Target, an HPt domain-containing protein from bacteria: MPDEQEPVLNKQAALELCDDDEELFLEIVVAYLEDAIEHSRQLLFALEAGDAHEVEERAHALKGASANICAGPVREAALQLERAGRNKDLSQTPQLYKVFKKEFERLLEYLKSLPPPSEGG

Starting binder, a 118-residue nanobody: QVQLVESGGGLVQPGGSLRLSCAASGFNFEGHAMTWVRQAPGKGPEWIAVIVGDVPLPRTDSTKGRFTISRDNAKNTLYLQMTSLKPEDTALYYCAKDNGLRGGFDYRGPGTQVTVSS

The site is a mostly helical surface where target Leu26, Val30, Leu33, Leu108 and Leu111 form a hydrophobic patch, bordered by target Glu23, Glu27, Glu34 and Lys112. The nanobody's CDR2 covers the patch, while CDR1 and CDR3 meet acidic residues.

All structures and binding outcomes here come from a computational model, not from measurement. Numbering runs sequentially along each chain rather than by an antibody scheme, and residues belong to the nanobody unless marked as the target's.

## Mutant 1

Are G31I, P58Y and R102G together predicted to harm or help the complex?

Result: Very harmful, with no reliable binding pose. In the starting design, Gly31 grazes target Glu34, Pro58 rests on target Pro116, and Arg102 forms a salt bridge with target Asp21. Glycine cannot keep that bridge, but any of the mutations could be responsible.

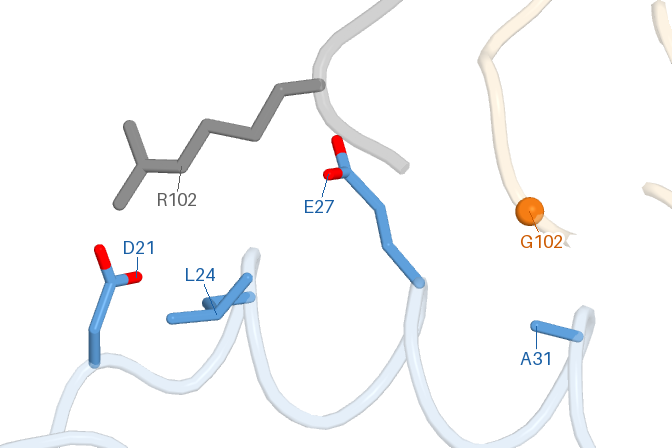
R102G overlaid on the earlier pose near target Asp21 and Glu27, with the old side chain gray, the new residue orange and the target's residues blue. Dashes in these pictures mark polar contacts in a single prediction; the text counts only contacts that most of the models share.

## Mutant 2

Claim: the V52W, V55M, R59Y mutant and the current lead are predicted to bind about equally. True or false?

Result: False; predicted binding is far worse, and the pose is uncertain. The lead's Val52 and Val55 both lie against target Leu33, where larger side chains may not fit. R59Y also removes the charge that pairs with target Glu23.

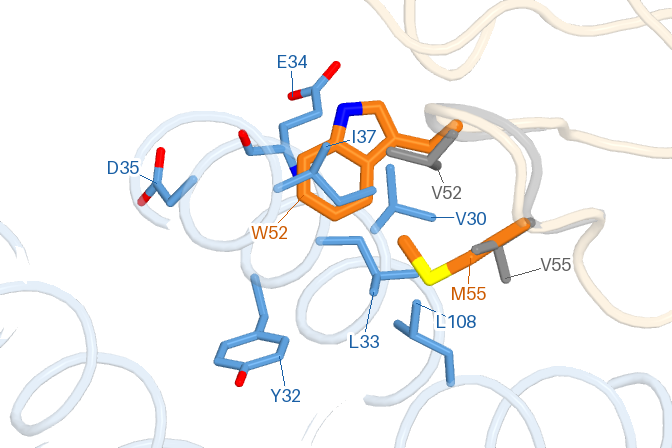
V52W and V55M overlaid on the earlier pose near target Val30, Leu33 and Leu108.

## Mutant 3

Does N99F favor or disfavor predicted binding?

Result: It strongly disfavors it, leaving no dependable pose. Asn99 in CDR3 has no lasting contact with the target, so the contacts do not explain the loss.

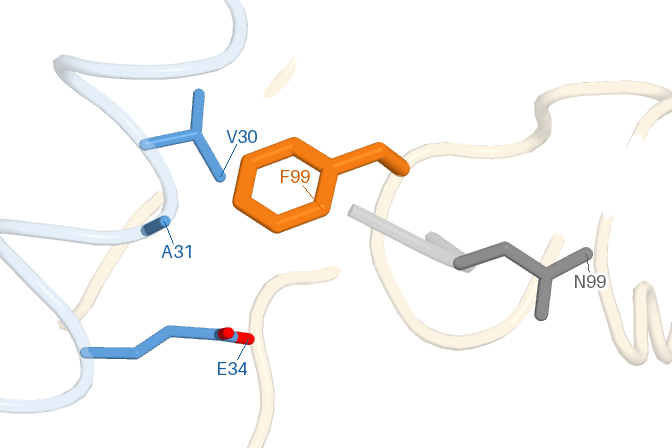
N99F overlaid on the earlier pose near target Val30, Ala31 and Glu34.

## Mutant 4

Is the P56T, L57F, G103L mutant expected to keep, gain or lose binding?

Result: It is expected to lose binding. Phe57 keeps leucine's contacts with target Leu26 and Leu111 and adds target Val29, Val30 and Leu33. However, Thr56 only brushes target Lys112, where proline packed, Leu103 finds no steady partner, and Arg59 loses its bridge to target Glu23. The losses may outweigh the added packing.

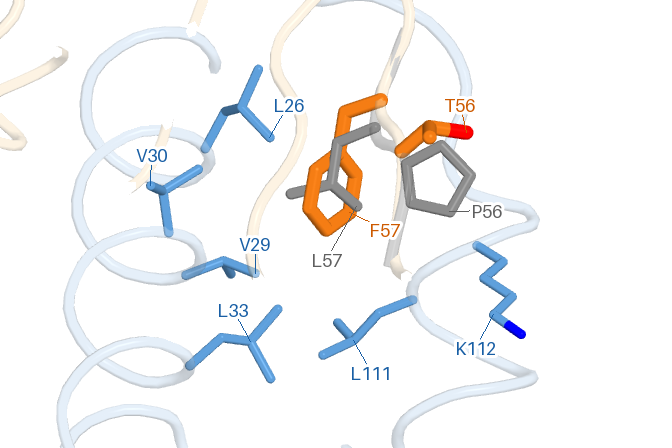
L57F and P56T beside target Leu26, Val29, Val30, Leu33, Leu111 and Lys112.

## Mutant 5

How should A33K rank against the current lead in predicted binding?

Result: Below it. Ala33 in CDR1 sits against target Glu34 and makes a backbone hydrogen bond to it. Lys33 trades that bond for a salt bridge and also reaches target Val30. A close backbone contact may be worth more here than a flexible charge pair.

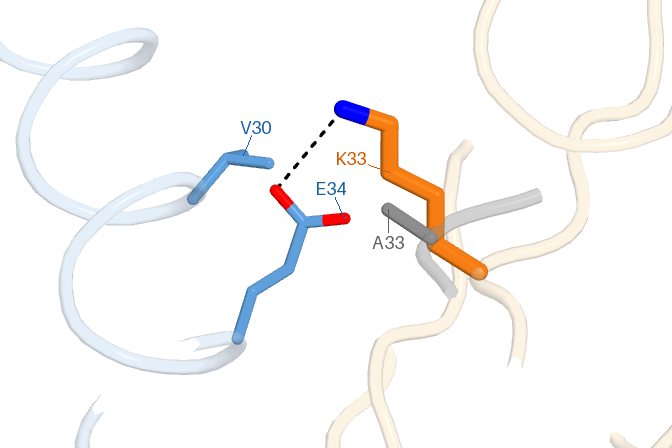
A33K beside target Val30 and Glu34.

## Mutant 6

Are L101V, R102G and G103R likely to reinforce the interaction?

Result: No; predicted binding stays about the same. These CDR3 mutations loosen Leu101's packing on target Glu27 and remove Arg102's bonds to target Asp21 and Glu27, while Arg103 meets target Glu23. Either the old contacts matter little or the new one compensates. The starting design remains the current lead.

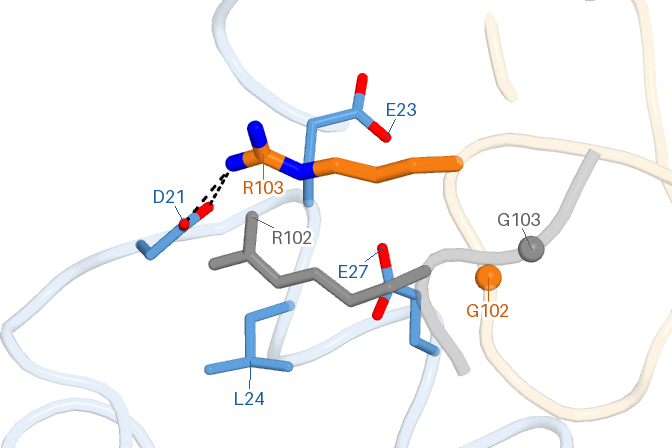
R102G and G103R beside target Asp21, Glu23 and Glu27.

## Mutant 7

Is the combination V52F, V55L and P58R expected to be harmful or helpful?

Result: Very harmful; the nanobody cannot be placed with confidence. Both valines on the hydrophobic patch grow again, as in mutant 2, which suggests crowding. Replacing Pro58, which lies on target Pro116, could also contribute.

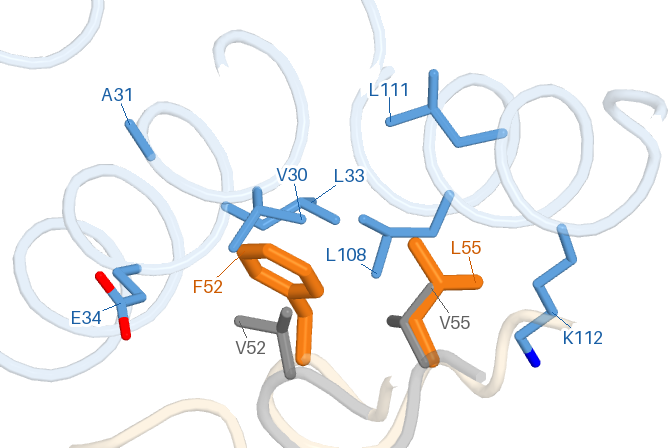
V52F and V55L overlaid on the earlier pose near target Val30, Leu33 and Leu108.

## Mutant 8

Claim: P58Y, D98G and N99F together leave predicted binding about unchanged. True or false?

Result: False; predicted binding is far better, and this mutant becomes the current lead. Unlike asparagine, Phe99 packs against target Glu27 and Val30. Tyr58 only skims target Pro116 and Pro117, and position 98 has no steady contact before or after. Elsewhere, framework Trp47 takes over from Arg59 on target Leu26, and Asp54 gains a salt bridge to target Lys112.

Since N99F alone is damaging, context matters. Flexible Gly98 may let the ring settle, but no mutant isolates that effect.

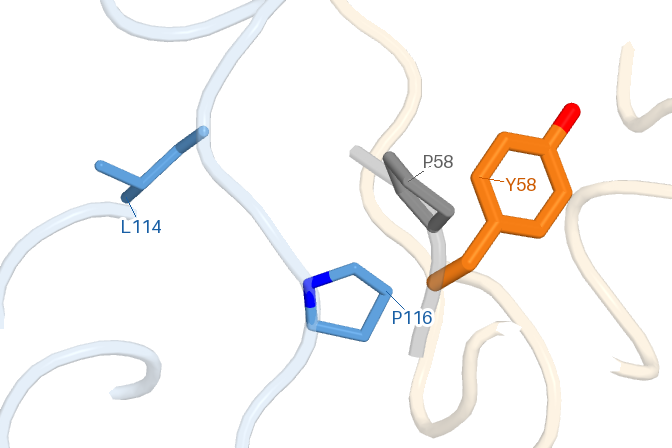
P58Y beside target Leu114 and Pro116.

## Mutant 9

Do P56T, Y58S and G104E favor or disfavor modelled binding?

Result: They strongly disfavor it. Positions 56 and 58 stay peripheral, and Glu104, like the glycine, has no stable partner. Framework Asp61 and Lys64 leave target Pro116, although Thr60 meets it and Phe99 gains target Leu26. These exchanges explain little; an altered loop shape or extra negative charge near an acidic surface may be the cause.

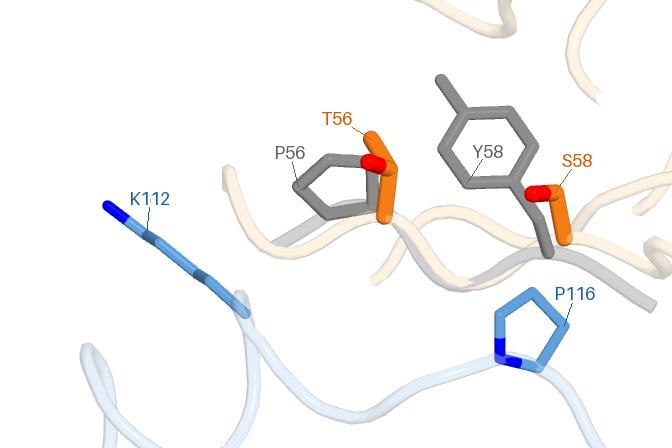
Y58S and P56T beside target Lys112 and Pro116.

## Mutant 10

Made on the current lead, is A33K expected to keep, gain or lose binding?

Result: A large loss is expected. Lysine again swaps the backbone hydrogen bond to target Glu34 for a salt bridge, and now Asp54's bridge to target Lys112 also disappears. Alanine appears to fit better in both backgrounds.

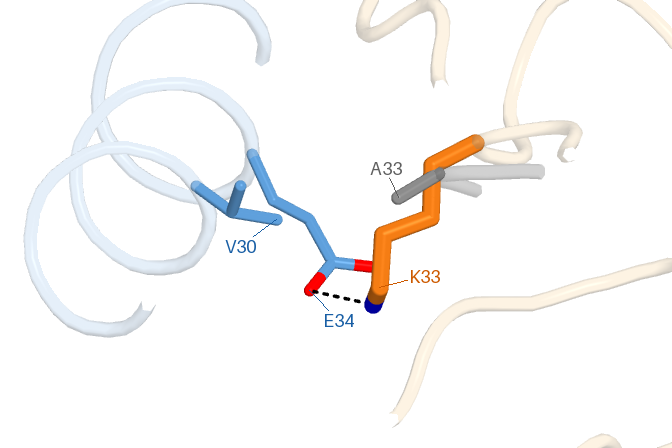
A33K with target Val30 and Glu34.

## Mutant 11

Where should D54N rank against the current lead in computed binding?

Result: Below it. Asparagine is about the size of aspartate but uncharged, so the salt bridge to target Lys112 fades to a glancing contact. The charge therefore seems useful in this lead.

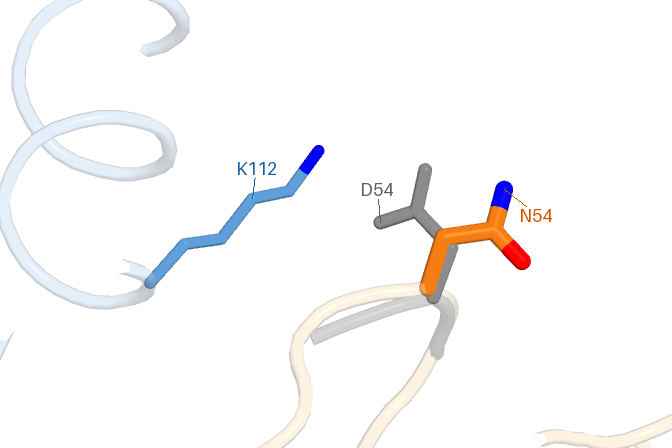
D54N beside target Lys112.

## Mutant 12

Is the interaction likely to be reinforced by E30D, V55Q and F99H?

Result: No; it is predicted to be severely undermined, with no trustworthy pose. In the lead, Glu30 pairs with target Arg41, Val55 contacts target Leu33, Leu108, Leu111 and Lys112, and Phe99 covers target Glu27 and Val30. Shortening the acid and making two hydrophobic residues more polar could each be costly.

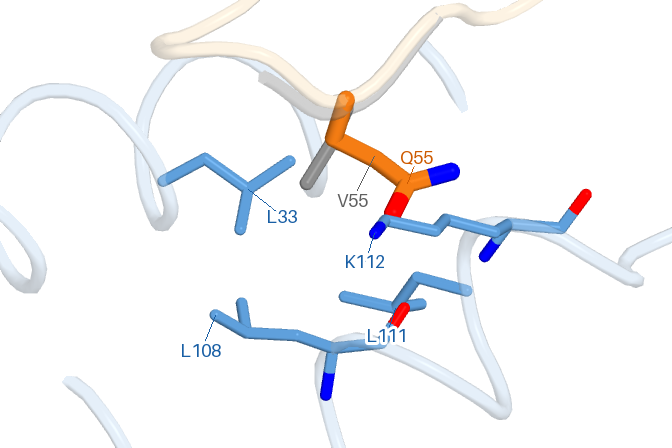
V55Q overlaid on the earlier pose near target Leu33, Leu108, Leu111 and Lys112.

## Mutant 13

Are V50I, R59W and L101G predicted to harm or help the complex?

Result: They harm it greatly. Ile50 retains valine's contact with target Val30, but Trp59 merely grazes target Pro117, and Gly101 lacks a side chain to lay against target Glu27. The nanobody shifts, separating Trp47 from target Leu26 and breaking Asp54's bridge to target Lys112. The damage may thus spread beyond the mutated positions.

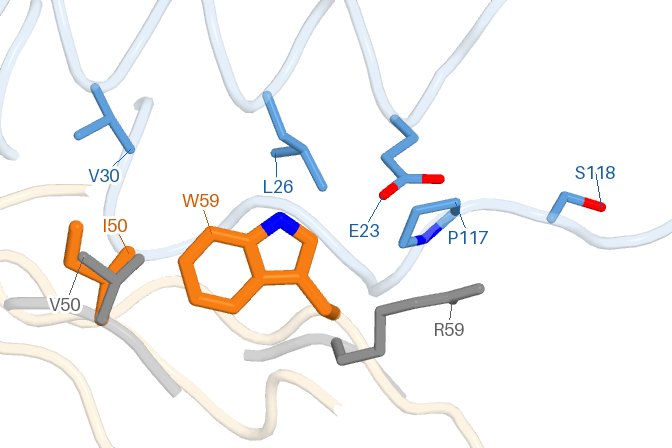
R59W and V50I beside target Glu23, Leu26, Val30 and Pro117.

## Mutant 14

Claim: the L57F mutant and the current lead are expected to bind about equally. True or false?

Result: False; the mutant is predicted to bind better and becomes the current lead. Leu57 packs only against target Leu26, whereas the broader ring also spans target Val29, Val30, Leu33 and Leu111. Phe99 gains target Leu26 as well. Fuller hydrophobic coverage apparently outweighs the loss of Asp54's salt bridge, suggesting that mutant 4 suffers from its other mutations or its background.

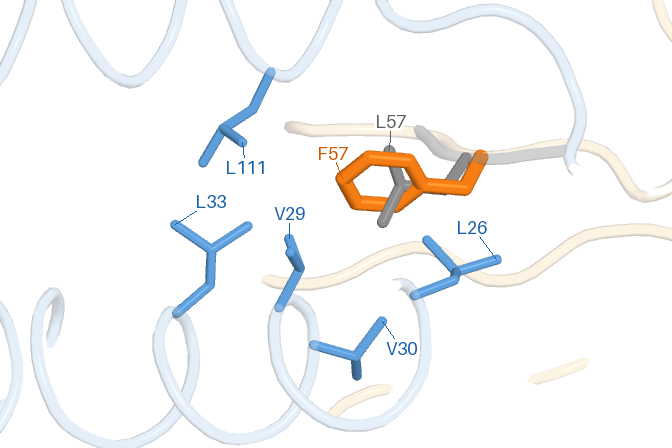
L57F beside target Leu26, Val29, Val30, Leu33 and Leu111.

## Mutant 15

Do G31S, D54S and L101I favor or disfavor predicted binding?

Result: They disfavor it heavily. Gly31 and Asp54 lightly touch target Glu34 and Lys112, respectively, and Leu101 rests on target Glu23; none of their replacements holds a contact. The pose moves and Phe57 loses target Val29, so these edge residues may help position the core.

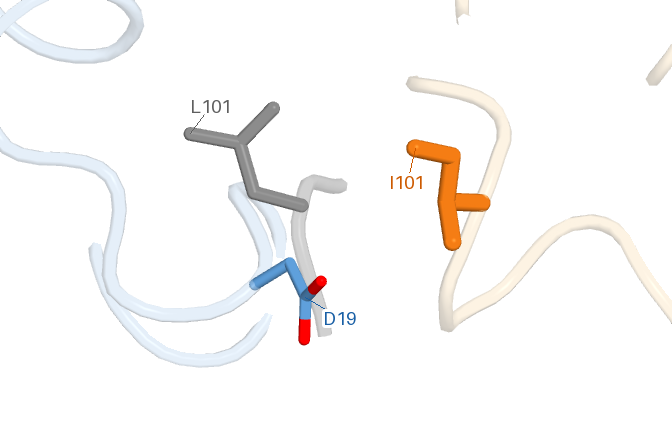
L101I near target Asp19, with the earlier binder overlaid on the new pose.

## Mutant 16

Is F57M expected to keep, gain or lose binding?

Result: It is expected to lose binding. Methionine holds target Leu26 and Val30 but gives up target Val29, Leu33 and Leu111. As with leucine, hydrophobicity alone seems unable to match the ring's broad surface.

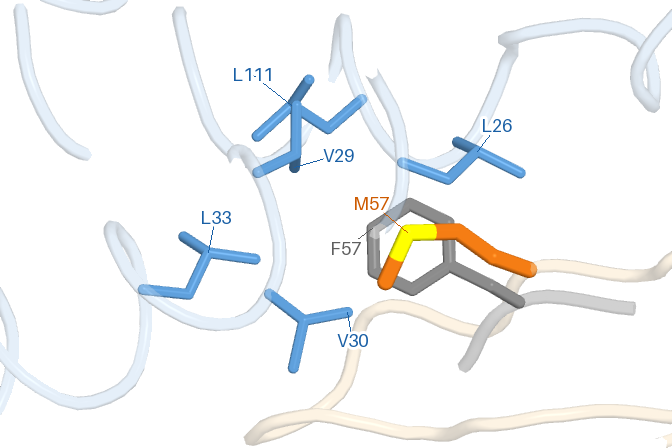
F57M beside target Leu26, Val29, Val30, Leu33 and Leu111.

## Mutant 17

How should the V52W, F57W, G100K mutant rank against the current lead in predicted binding?

Result: Far below it, with no convincing pose. Val52 and Phe57 share target Val30 and Leu33, so two tryptophans may overcrowd that surface. Replacing Gly100, which brushes target Glu27, could also restrict CDR3.

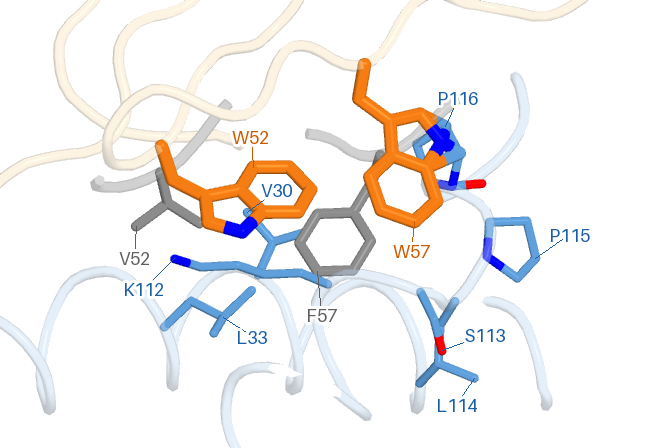
F57W and V52W beside target Val30, Leu33, Lys112 and Pro116.

## What the target wants

The best design is mutant 14, which carries L57F, P58Y, D98G and N99F. Its interface is confidently modelled, and it is predicted to bind far better than the starting nanobody.

Final sequence: QVQLVESGGGLVQPGGSLRLSCAASGFNFEGHAMTWVRQAPGKGPEWIAVIVGDVPFYRTDSTKGRFTISRDNAKNTLYLQMTSLKPEDTALYYCAKGFGLRGGFDYRGPGTQVTVSS

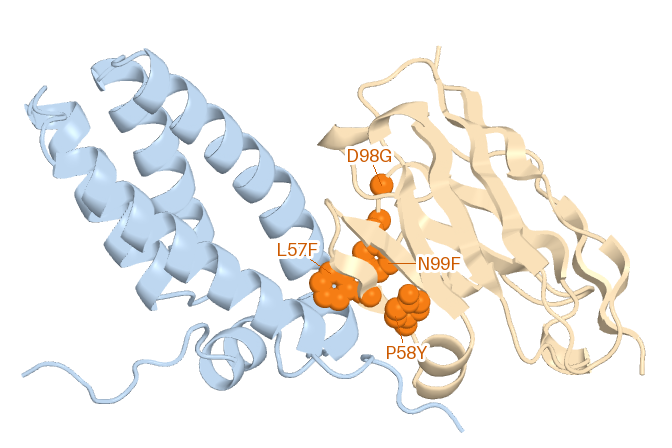
The whole final complex, with the target pale blue, the binder pale orange and side chains that differ from the start as orange spheres.

The predictions favor broad hydrophobic coverage of target Leu26, Val30 and Leu33. Phenylalanine outperforms leucine and methionine at position 57, while Phe99 succeeds when introduced with Gly98 and Tyr58. Trp47 and the compact Val50, Val52 and Val55 complete this core.

At the rim, they favor small Ala33, with its backbone hydrogen bond to target Glu34, and aspartate over asparagine at position 54, although its salt bridge is absent from the final design. That design also places Arg59 and Leu101 against target Glu23, and Asp61 and Lys64 against target Pro116.

The predictions argue against lysine at position 33 and against N99F on its own. Larger or polar replacements for Val55 and aromatic ones for Val52 also look risky, though that evidence comes only from combined mutations.